Researcher: The target is the addiction module toxin RelE from Planctomycetota, or possibly one domain of it: MSGYNIHEDNSSYERALKRLTKKYPHAGQDIKEECERIKHGSNIGNCIPGSGCKFHKLEVASSDLQRSKKNSFRVIFYSLEPKDLWLLFCYFKGEQQSVPLQDLWDMAKELNIKQ

The starting minibinder is: NPPLAVSPEEEAAFTREYDRLSARVDRAREEAERTGSPEAERAYRRAQAELLNFYMAFMRKVLRLRREAREREAASSSSSSQ

Predicted structure:
Amino acid sequence: MSGYNIHEDNSSYERALKRLTKKYPHAGQDIKEECERIKHGSNIGNCIPGSGCKFHKLEVASSDLQRSKKNSFRVIFYSLEPKDLWLLFCYFKGEQQSVPLQDLWDMAKELNIKQ
Amino acid sequence: NPPLAVSPEEEAAFTREYDRLSARVDRAREEAERTGSPEAERAYRRAQAELLNFYMAFMRKVLRLRREAREREAASSSSSSQ
Repeated sequence: MSGYNIHEDNSSYERALKRLTKKYPHAGQDIKEECERIKHGSNIGNCIPGSGCKFHKLEVASSDLQRSKKNSFRVIFYSLEPKDLWLLFCYFKGEQQSVPLQDLWDMAKELNIKQ
Repeated sequence: NPPLAVSPEEEAAFTREYDRLSARVDRAREEAERTGSPEAERAYRRAQAELLNFYMAFMRKVLRLRREAREREAASSSSSSQ
């Protein structure tokens, strides 16, 4: 199998998604649809520079807005070998160019990696 | 028990201010769409950044408090494991 195991149950992602759904009611569905493609081997997005590819950034089109590249969510995964991804954070692309690496590492420390 | 990050009162206060800033973003977007002016577009982008920065400042506090709770629990477990 070339797909990924995706872990969605963590507080940083849940809180970030709740924030997005206040403005973009279908954000959760949009992200979940892209995650299904990733489970079947689709691209997991770009490695975030400086992270040793522990964090990946993926753009997900919003179904609540006109389709365009600027109307996308950015979804950040924490990756663990060989094929485990944790949904870590999400935000709307127009809000910020990047998330500081320290914030991402602090969020990753909240992950319960028992499996 | 590790402490929760913030009290219900603090979460409520955060939500009220977040909602206020979120409404400002909506008004700034509408104004930028209505006028097409460069000043309105810059104001919209500043409102977006302000909203996310406010959210991230709160999240940094939550993450710090949770980290401190984990560190206290780990130190306590290590001491008592004898």

Modeller: However plausible they seem, all the structures and binding effects here are computed, not measured.

Researcher: What does glutamine in place of the binder's Arg70 do?

Modeller: It is predicted to be neutral. Arg70, on helix 2, forms a salt bridge with the target's Glu110, which glutamine hardly reaches. The binder's Arg66 also pairs with Glu110, perhaps making the loss affordable. The parent sequence stays unchanged.

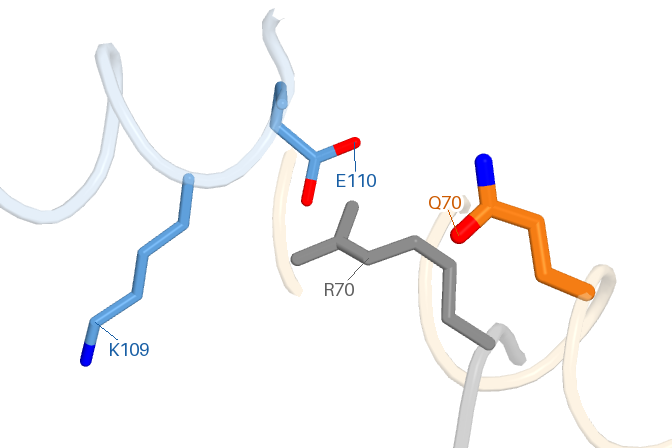
Glutamine in place of Arg70 near Lys109 and Glu110, with the old side chain gray, the new one orange and target residues blue. Each close-up shows one of several predicted models, with close polar atoms joined by dashes; the discussion ignores those that don't recur across predictions.

Researcher: And glycine in place of Ser22, on helix 1?

Modeller: That is predicted to be strongly deleterious. Serine hydrogen-bonds to the target's Lys23, and with glycine no reliable binding pose emerges. Losing the hydroxyl and loosening the helix could both contribute.

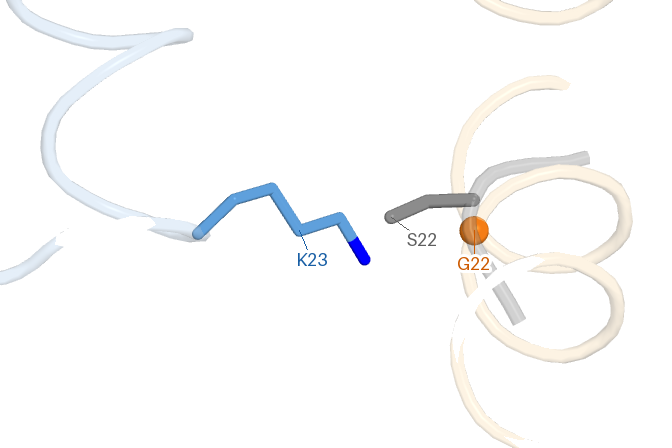
Glycine in place of Ser22, with the target's Lys23.

Researcher: What about serine in place of Thr15, together with leucine in place of Met56?

Modeller: The pair is predicted to be beneficial and enters the parent sequence. On helix 1, threonine has no lasting contact, whereas serine hydrogen-bonds to the target's Arg19. On helix 2, methionine lies against the target's Phe89, Asp103 and Met107, while leucine meets Phe89 and Val99, a hydrophobic patch that may suit it. Neither swap can be credited alone.

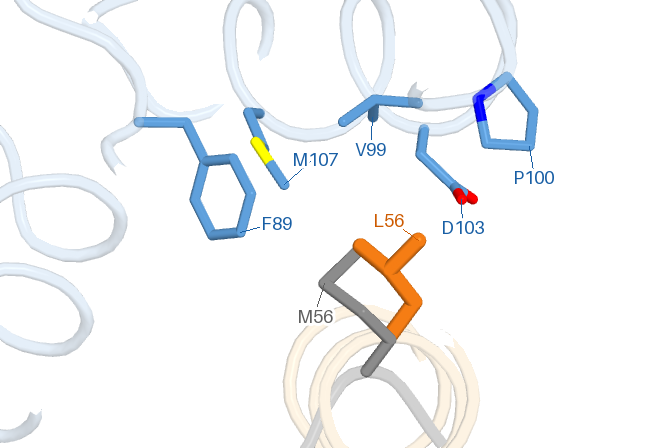
Leucine in place of Met56, with the target's Phe89, Val99, Pro100, Asp103 and Met107.

Researcher: How does asparagine in place of Asp26 fare?

Modeller: The swap is predicted to be neutral and is not kept. On helix 1, a salt bridge to the target's Lys23 becomes a hydrogen bond, so an uncharged polar partner seems sufficient.

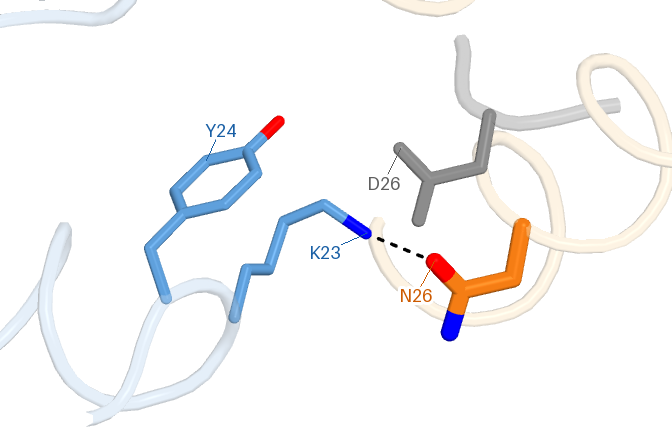
Asparagine in place of Asp26, with the target's Lys23 and Tyr24.

Researcher: Phenylalanine in place of Tyr18?

Modeller: A strongly deleterious effect is predicted. This helix 1 ring still rests on the target's Arg19 and now touches Lys22, but the binder's Phe14 and Ser15 lose their contacts with Arg19. Those also vanish in the neutral Asn26 design, so the contacts leave the large penalty unexplained.

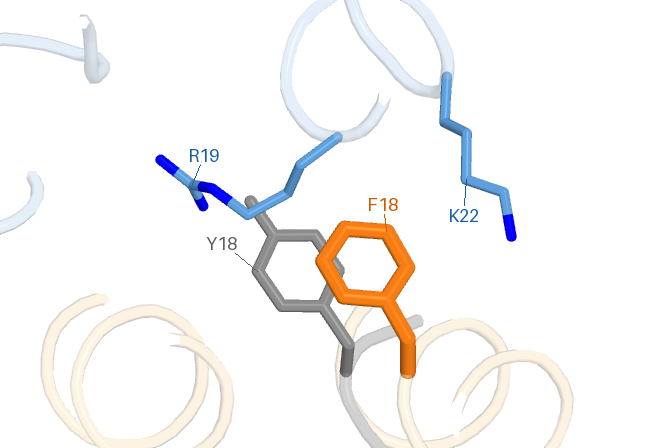
Phenylalanine in place of Tyr18, with the target's Arg19 and Lys22.

Researcher: Suppose helix 2 has aspartate in place of Ala49 and leucine in place of Asn53.

Modeller: Together they are predicted to be neutral, and neither is kept. Alanine grazes the target's Gln97 and asparagine hydrogen-bonds to it, while neither replacement holds a contact. The binder shifts, and new helix 1 bonds to the target's Arg19, Lys22 and Glu95 may offset the losses.

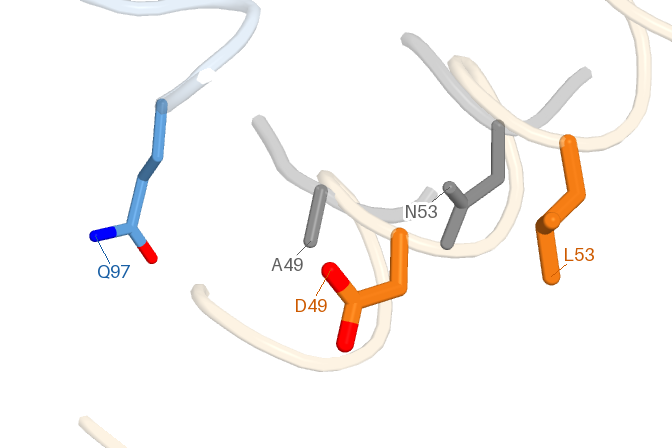
Aspartate in place of Ala49 and leucine in place of Asn53, with the target's Gln97.

Researcher: What happens with serine in place of Arg29?

Modeller: That too is predicted to be neutral, leaving the parent sequence as it is. Arginine reaches from helix 1 to the target's Leu65. Serine gives up that contact, which apparently contributes little.

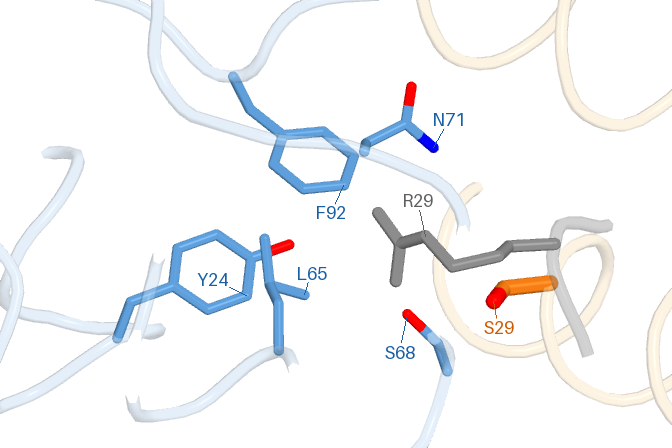
Serine in place of Arg29, with the target's Tyr24, Leu65, Ser68, Asn71 and Phe92.

Researcher: And leucine in place of Arg60?

Modeller: It is predicted to be strongly deleterious. Arginine, on helix 2, lies against the target's Asp103 and forms a salt bridge with it. Leucine cannot pair with an acid, and ends up by the target's Pro82 in a different pose. The salt bridge probably helps position the binder.

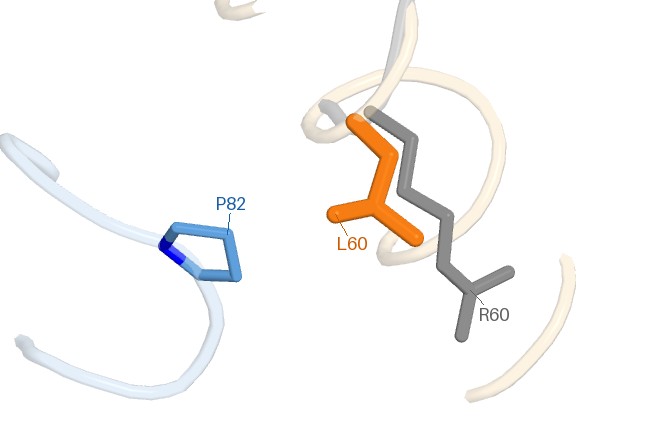
Leucine in place of Arg60 by the target's Pro82, with the old binder laid onto the new pose.

Researcher: Alanine in place of Leu51, on helix 2?

Modeller: This design is predicted to be deleterious. Neither residue touches the target consistently, so the contacts offer no explanation.

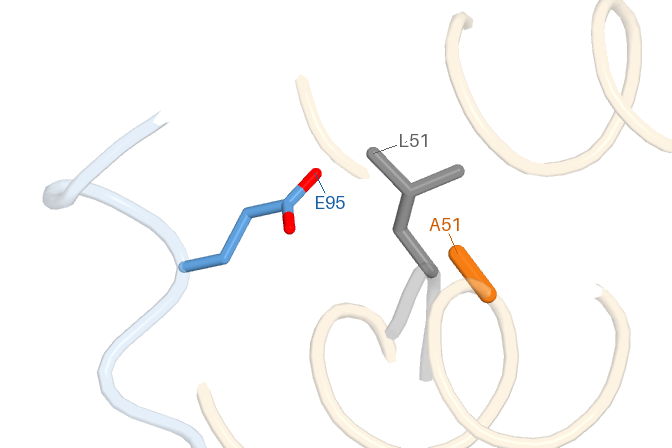
Alanine in place of Leu51, with the target's Glu95.

Researcher: Then how about proline in place of Leu51?

Modeller: Proline is predicted to be neutral, although it usually strains a helix. It also lacks a lasting target contact, and why it fares better than alanine is unclear. Leucine stays.

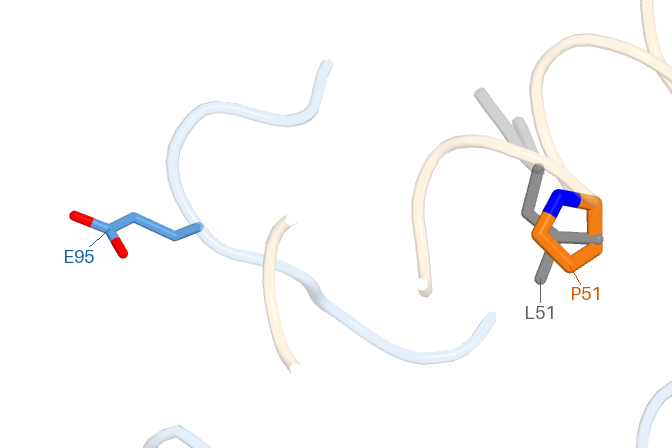
Proline in place of Leu51, with the target's Glu95.

Researcher: What about lysine in place of Asp26?

Modeller: Reversing the charge is predicted to be strongly deleterious. The salt bridge to the target's Lys23 disappears, and the new lysine finds no partner. Since asparagine is tolerated, repulsion from Lys23 is a likelier cause than the missing negative charge.

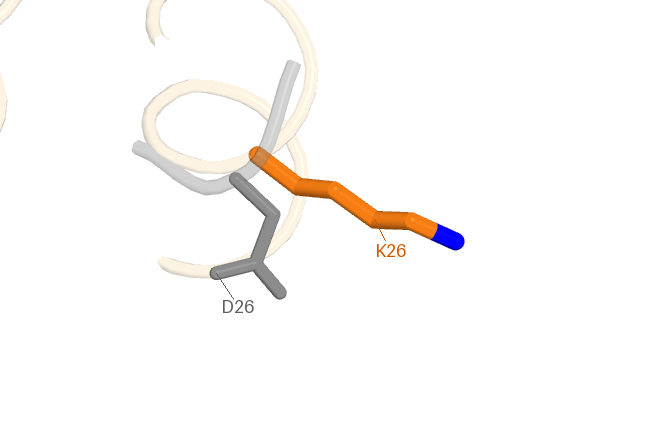
Lysine in place of Asp26, with the old binder laid onto the new pose and no target residue near enough to draw.

Researcher: And glutamine in place of Leu52?

Modeller: That swap is predicted to be beneficial and joins the parent sequence. Leucine, on helix 2, nestles against the target's Phe89, Tyr91 and Gln97. Glutamine instead hydrogen-bonds to the backbone of Gln97 and Ser98, and an exposed loop backbone plausibly suits an amide. The binder shifts too: its Ser15 bonds to the target's Lys22, its Tyr18 to Glu95, and its Asp19 to Arg19. These also appear in the neutral Asp49 and Leu53 design, so the backbone bonds may be what matters.

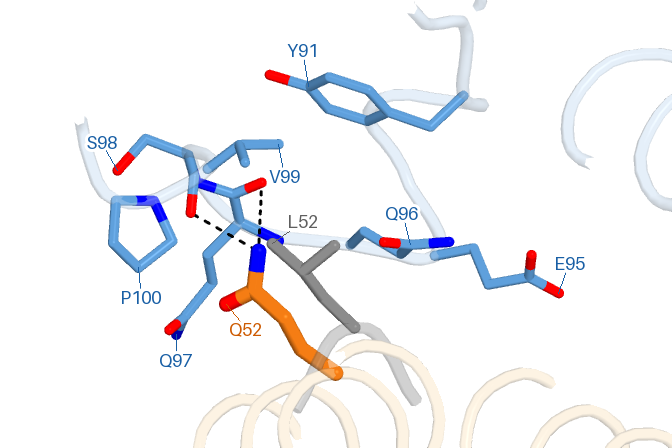
Glutamine in place of Leu52, with the target's Tyr91 and Glu95 through Pro100.

Researcher: What does alanine in place of Glu11 do?

Modeller: It is predicted to be strongly deleterious. Glutamate, on helix 1, forms a salt bridge with the target's Arg15, and with alanine no dependable pose is found. That arginine may need an acidic partner.

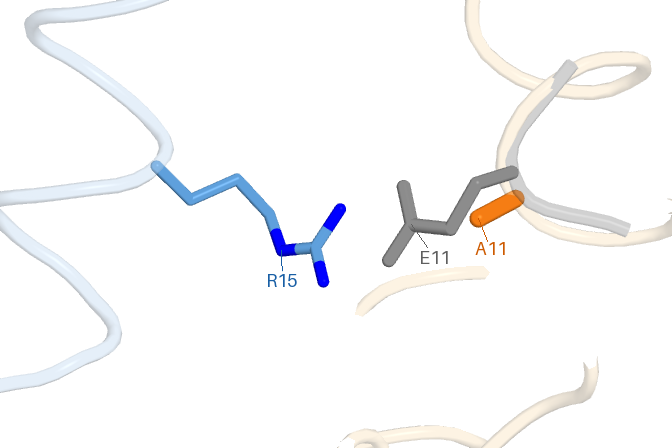
Alanine in place of Glu11 near the target's Arg15, with the variant laid onto the earlier design's pose.

Researcher: Glutamine in place of Arg67?

Modeller: The prediction is deleterious. Arginine, on helix 2, only brushes the target's Glu110, yet with glutamine that contact goes and the binder docks differently. So faint a contact explains little, though longer-range attraction might contribute.

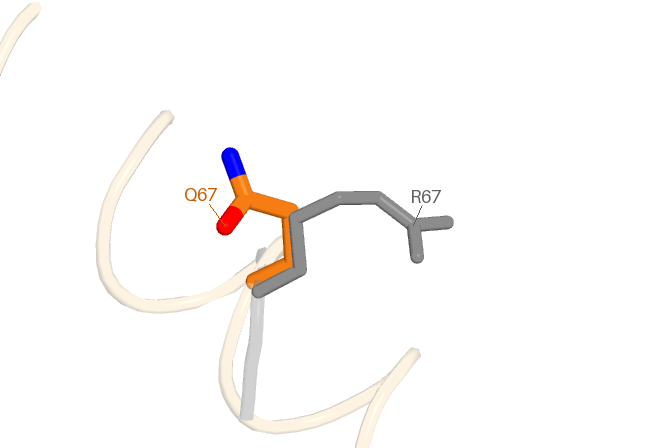
Glutamine in place of Arg67, with the old binder laid onto the new pose and no target residue near enough to draw.

Researcher: How about glutamate in place of Met59?

Modeller: Glutamate is predicted to be beneficial, and this design becomes the parent sequence. Methionine, on helix 2, simply rests against the target's Ser12 and Arg15. Glutamate adds a hydrogen bond to Ser12 and a salt bridge to Arg15, which likely suits this polar spot better. The binder's Glu11 loses its own bridge to Arg15, so Glu59 seems to take over that role. The binder's Val62 also settles against Arg15, and its Tyr55 regains a bond to the backbone of the target's Ala16.

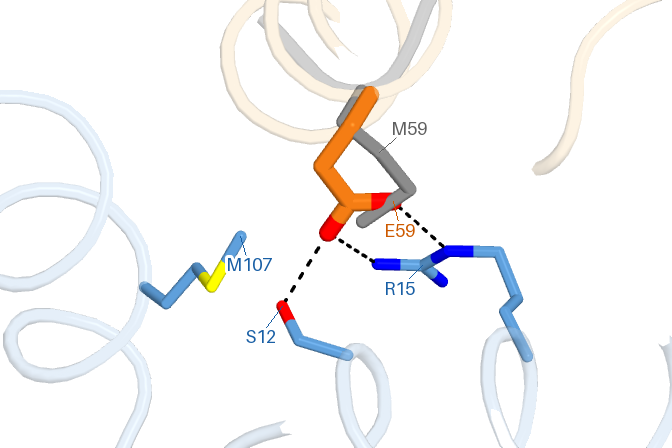
Glutamate in place of Met59, with the target's Ser12, Arg15 and Met107.

Researcher: What if we have alanine in place of Gln52 and glutamine in place of Leu56?

Modeller: The combination is predicted to be strongly deleterious. Alanine cannot make glutamine's bonds to the backbone of the target's Gln97 and Ser98. Leucine's packing on the target's Pro100 and Asp103 goes too, and Gln56 merely skims Gly41 in another pose. Either loss could be responsible.

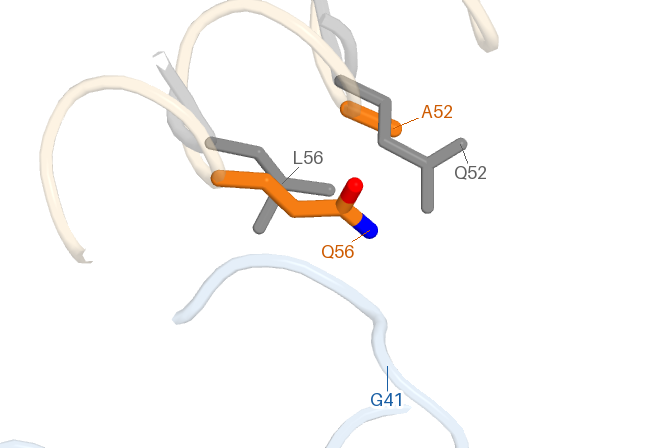
Alanine in place of Gln52 and glutamine in place of Leu56, with the target's Gly41 and the old binder laid onto the new pose.

Researcher: And lysine in place of Tyr55?

Modeller: Lysine is predicted to be strongly deleterious. Tyrosine, on helix 2, sets its ring against the target's Phe89 and hydrogen-bonds to the backbone of Ala16. A flexible, charged chain probably cannot do both jobs. The binder docks differently, with lysine bonding to the target's Cys53, His56 and Ser79.

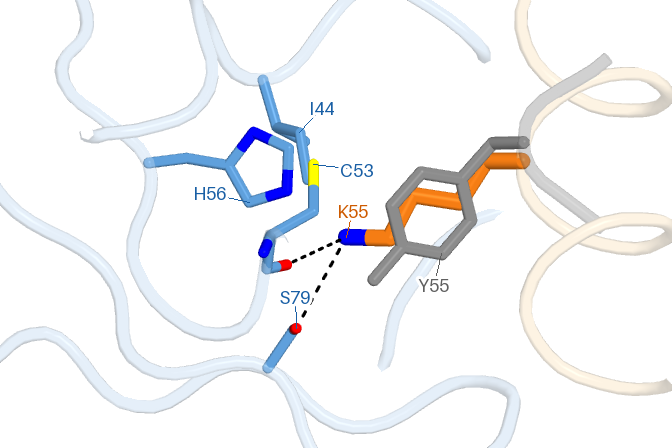
Lysine in place of Tyr55, with the target's Ile44, Cys53, His56 and Ser79 and the old binder laid onto the new pose.

Researcher: Tryptophan in place of Val62?

Modeller: A strongly deleterious result is predicted here as well. Valine, on helix 2, fits against the target's Arg15, while tryptophan yields no trustworthy pose. Its large ring system may simply lack room.

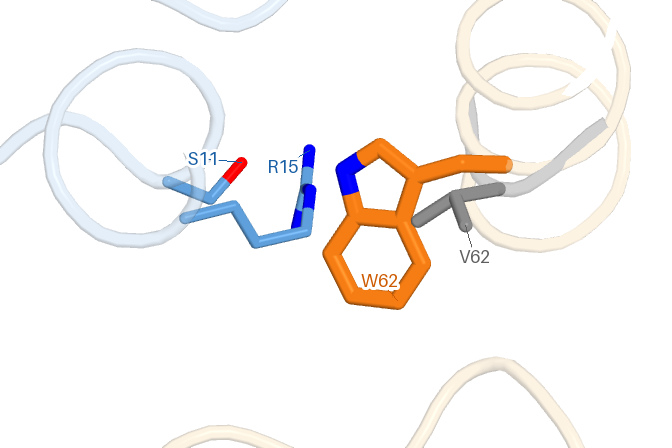
Tryptophan in place of Val62 near the target's Ser11 and Arg15, with the variant laid onto the earlier design's pose.

Researcher: What about glutamate in place of Asp26?

Modeller: It is predicted to be neutral and is not kept. The longer acid preserves the salt bridge to the target's Lys23 and avoids aspartate's close approach to the like-charged Glu95. The binder's Arg29 trades the target's Gly94 for Lys70, Asn71 and Phe92, with no evident net gain.

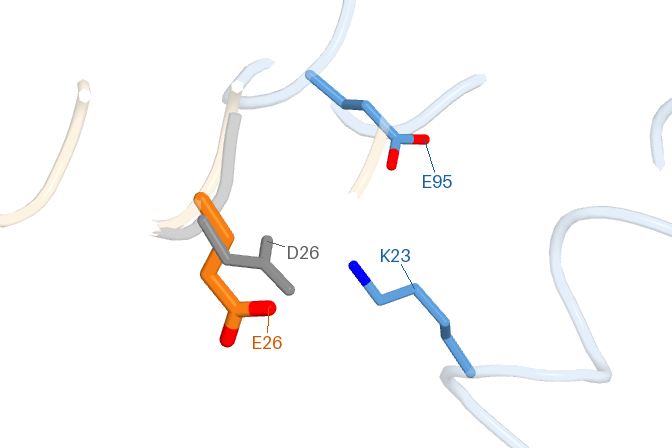
Glutamate in place of Asp26, with the target's Lys23 and Glu95.

Researcher: Which design is best overall?

Modeller: The one carrying Ser15, Gln52, Leu56 and Glu59, which has a confidently modelled interface and is predicted to improve greatly on the start: NPPLAVSPEEEAAFSREYDRLSARVDRAREEAERTGSPEAERAYRRAQAELQNFYLAFERKVLRLRREAREREAASSSSSSQ

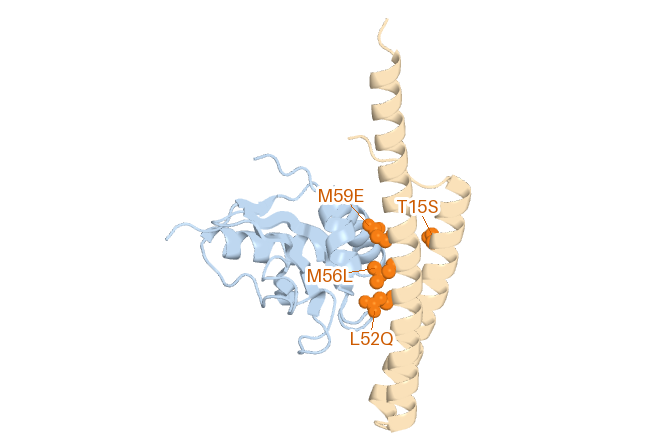
The whole final complex, with the target pale blue, the binder pale orange and side chains that differ from the start as orange spheres.

Researcher: So what does this target want from a binder?

Modeller: The predictions favor polar and acidic partners for its basic helix. The binder's Ser15 and Asp19 meet the target's Arg19 and Lys22, and its Glu59 meets Ser12 and Arg15. The target's Lys23 takes the binder's Ser22 and an acid or amide at position 26. Around the target's Phe89 and the following loop, the predictions favor the binder's tyrosines at 18 and 55, an amide at 52 to bond with the backbone, and leucine at 56. The target's acidic helix suits the binder's Arg60 opposite Asp103, with Leu63 and Arg66 near Glu110.

In the binder, they argue against glycine at 22, phenylalanine at 18, lysine at 26 or 55, bulk at 62, alanine at 11 or 51, and removing the charge at 60 or 67. The binder's Arg29 and Arg70 appear more forgiving.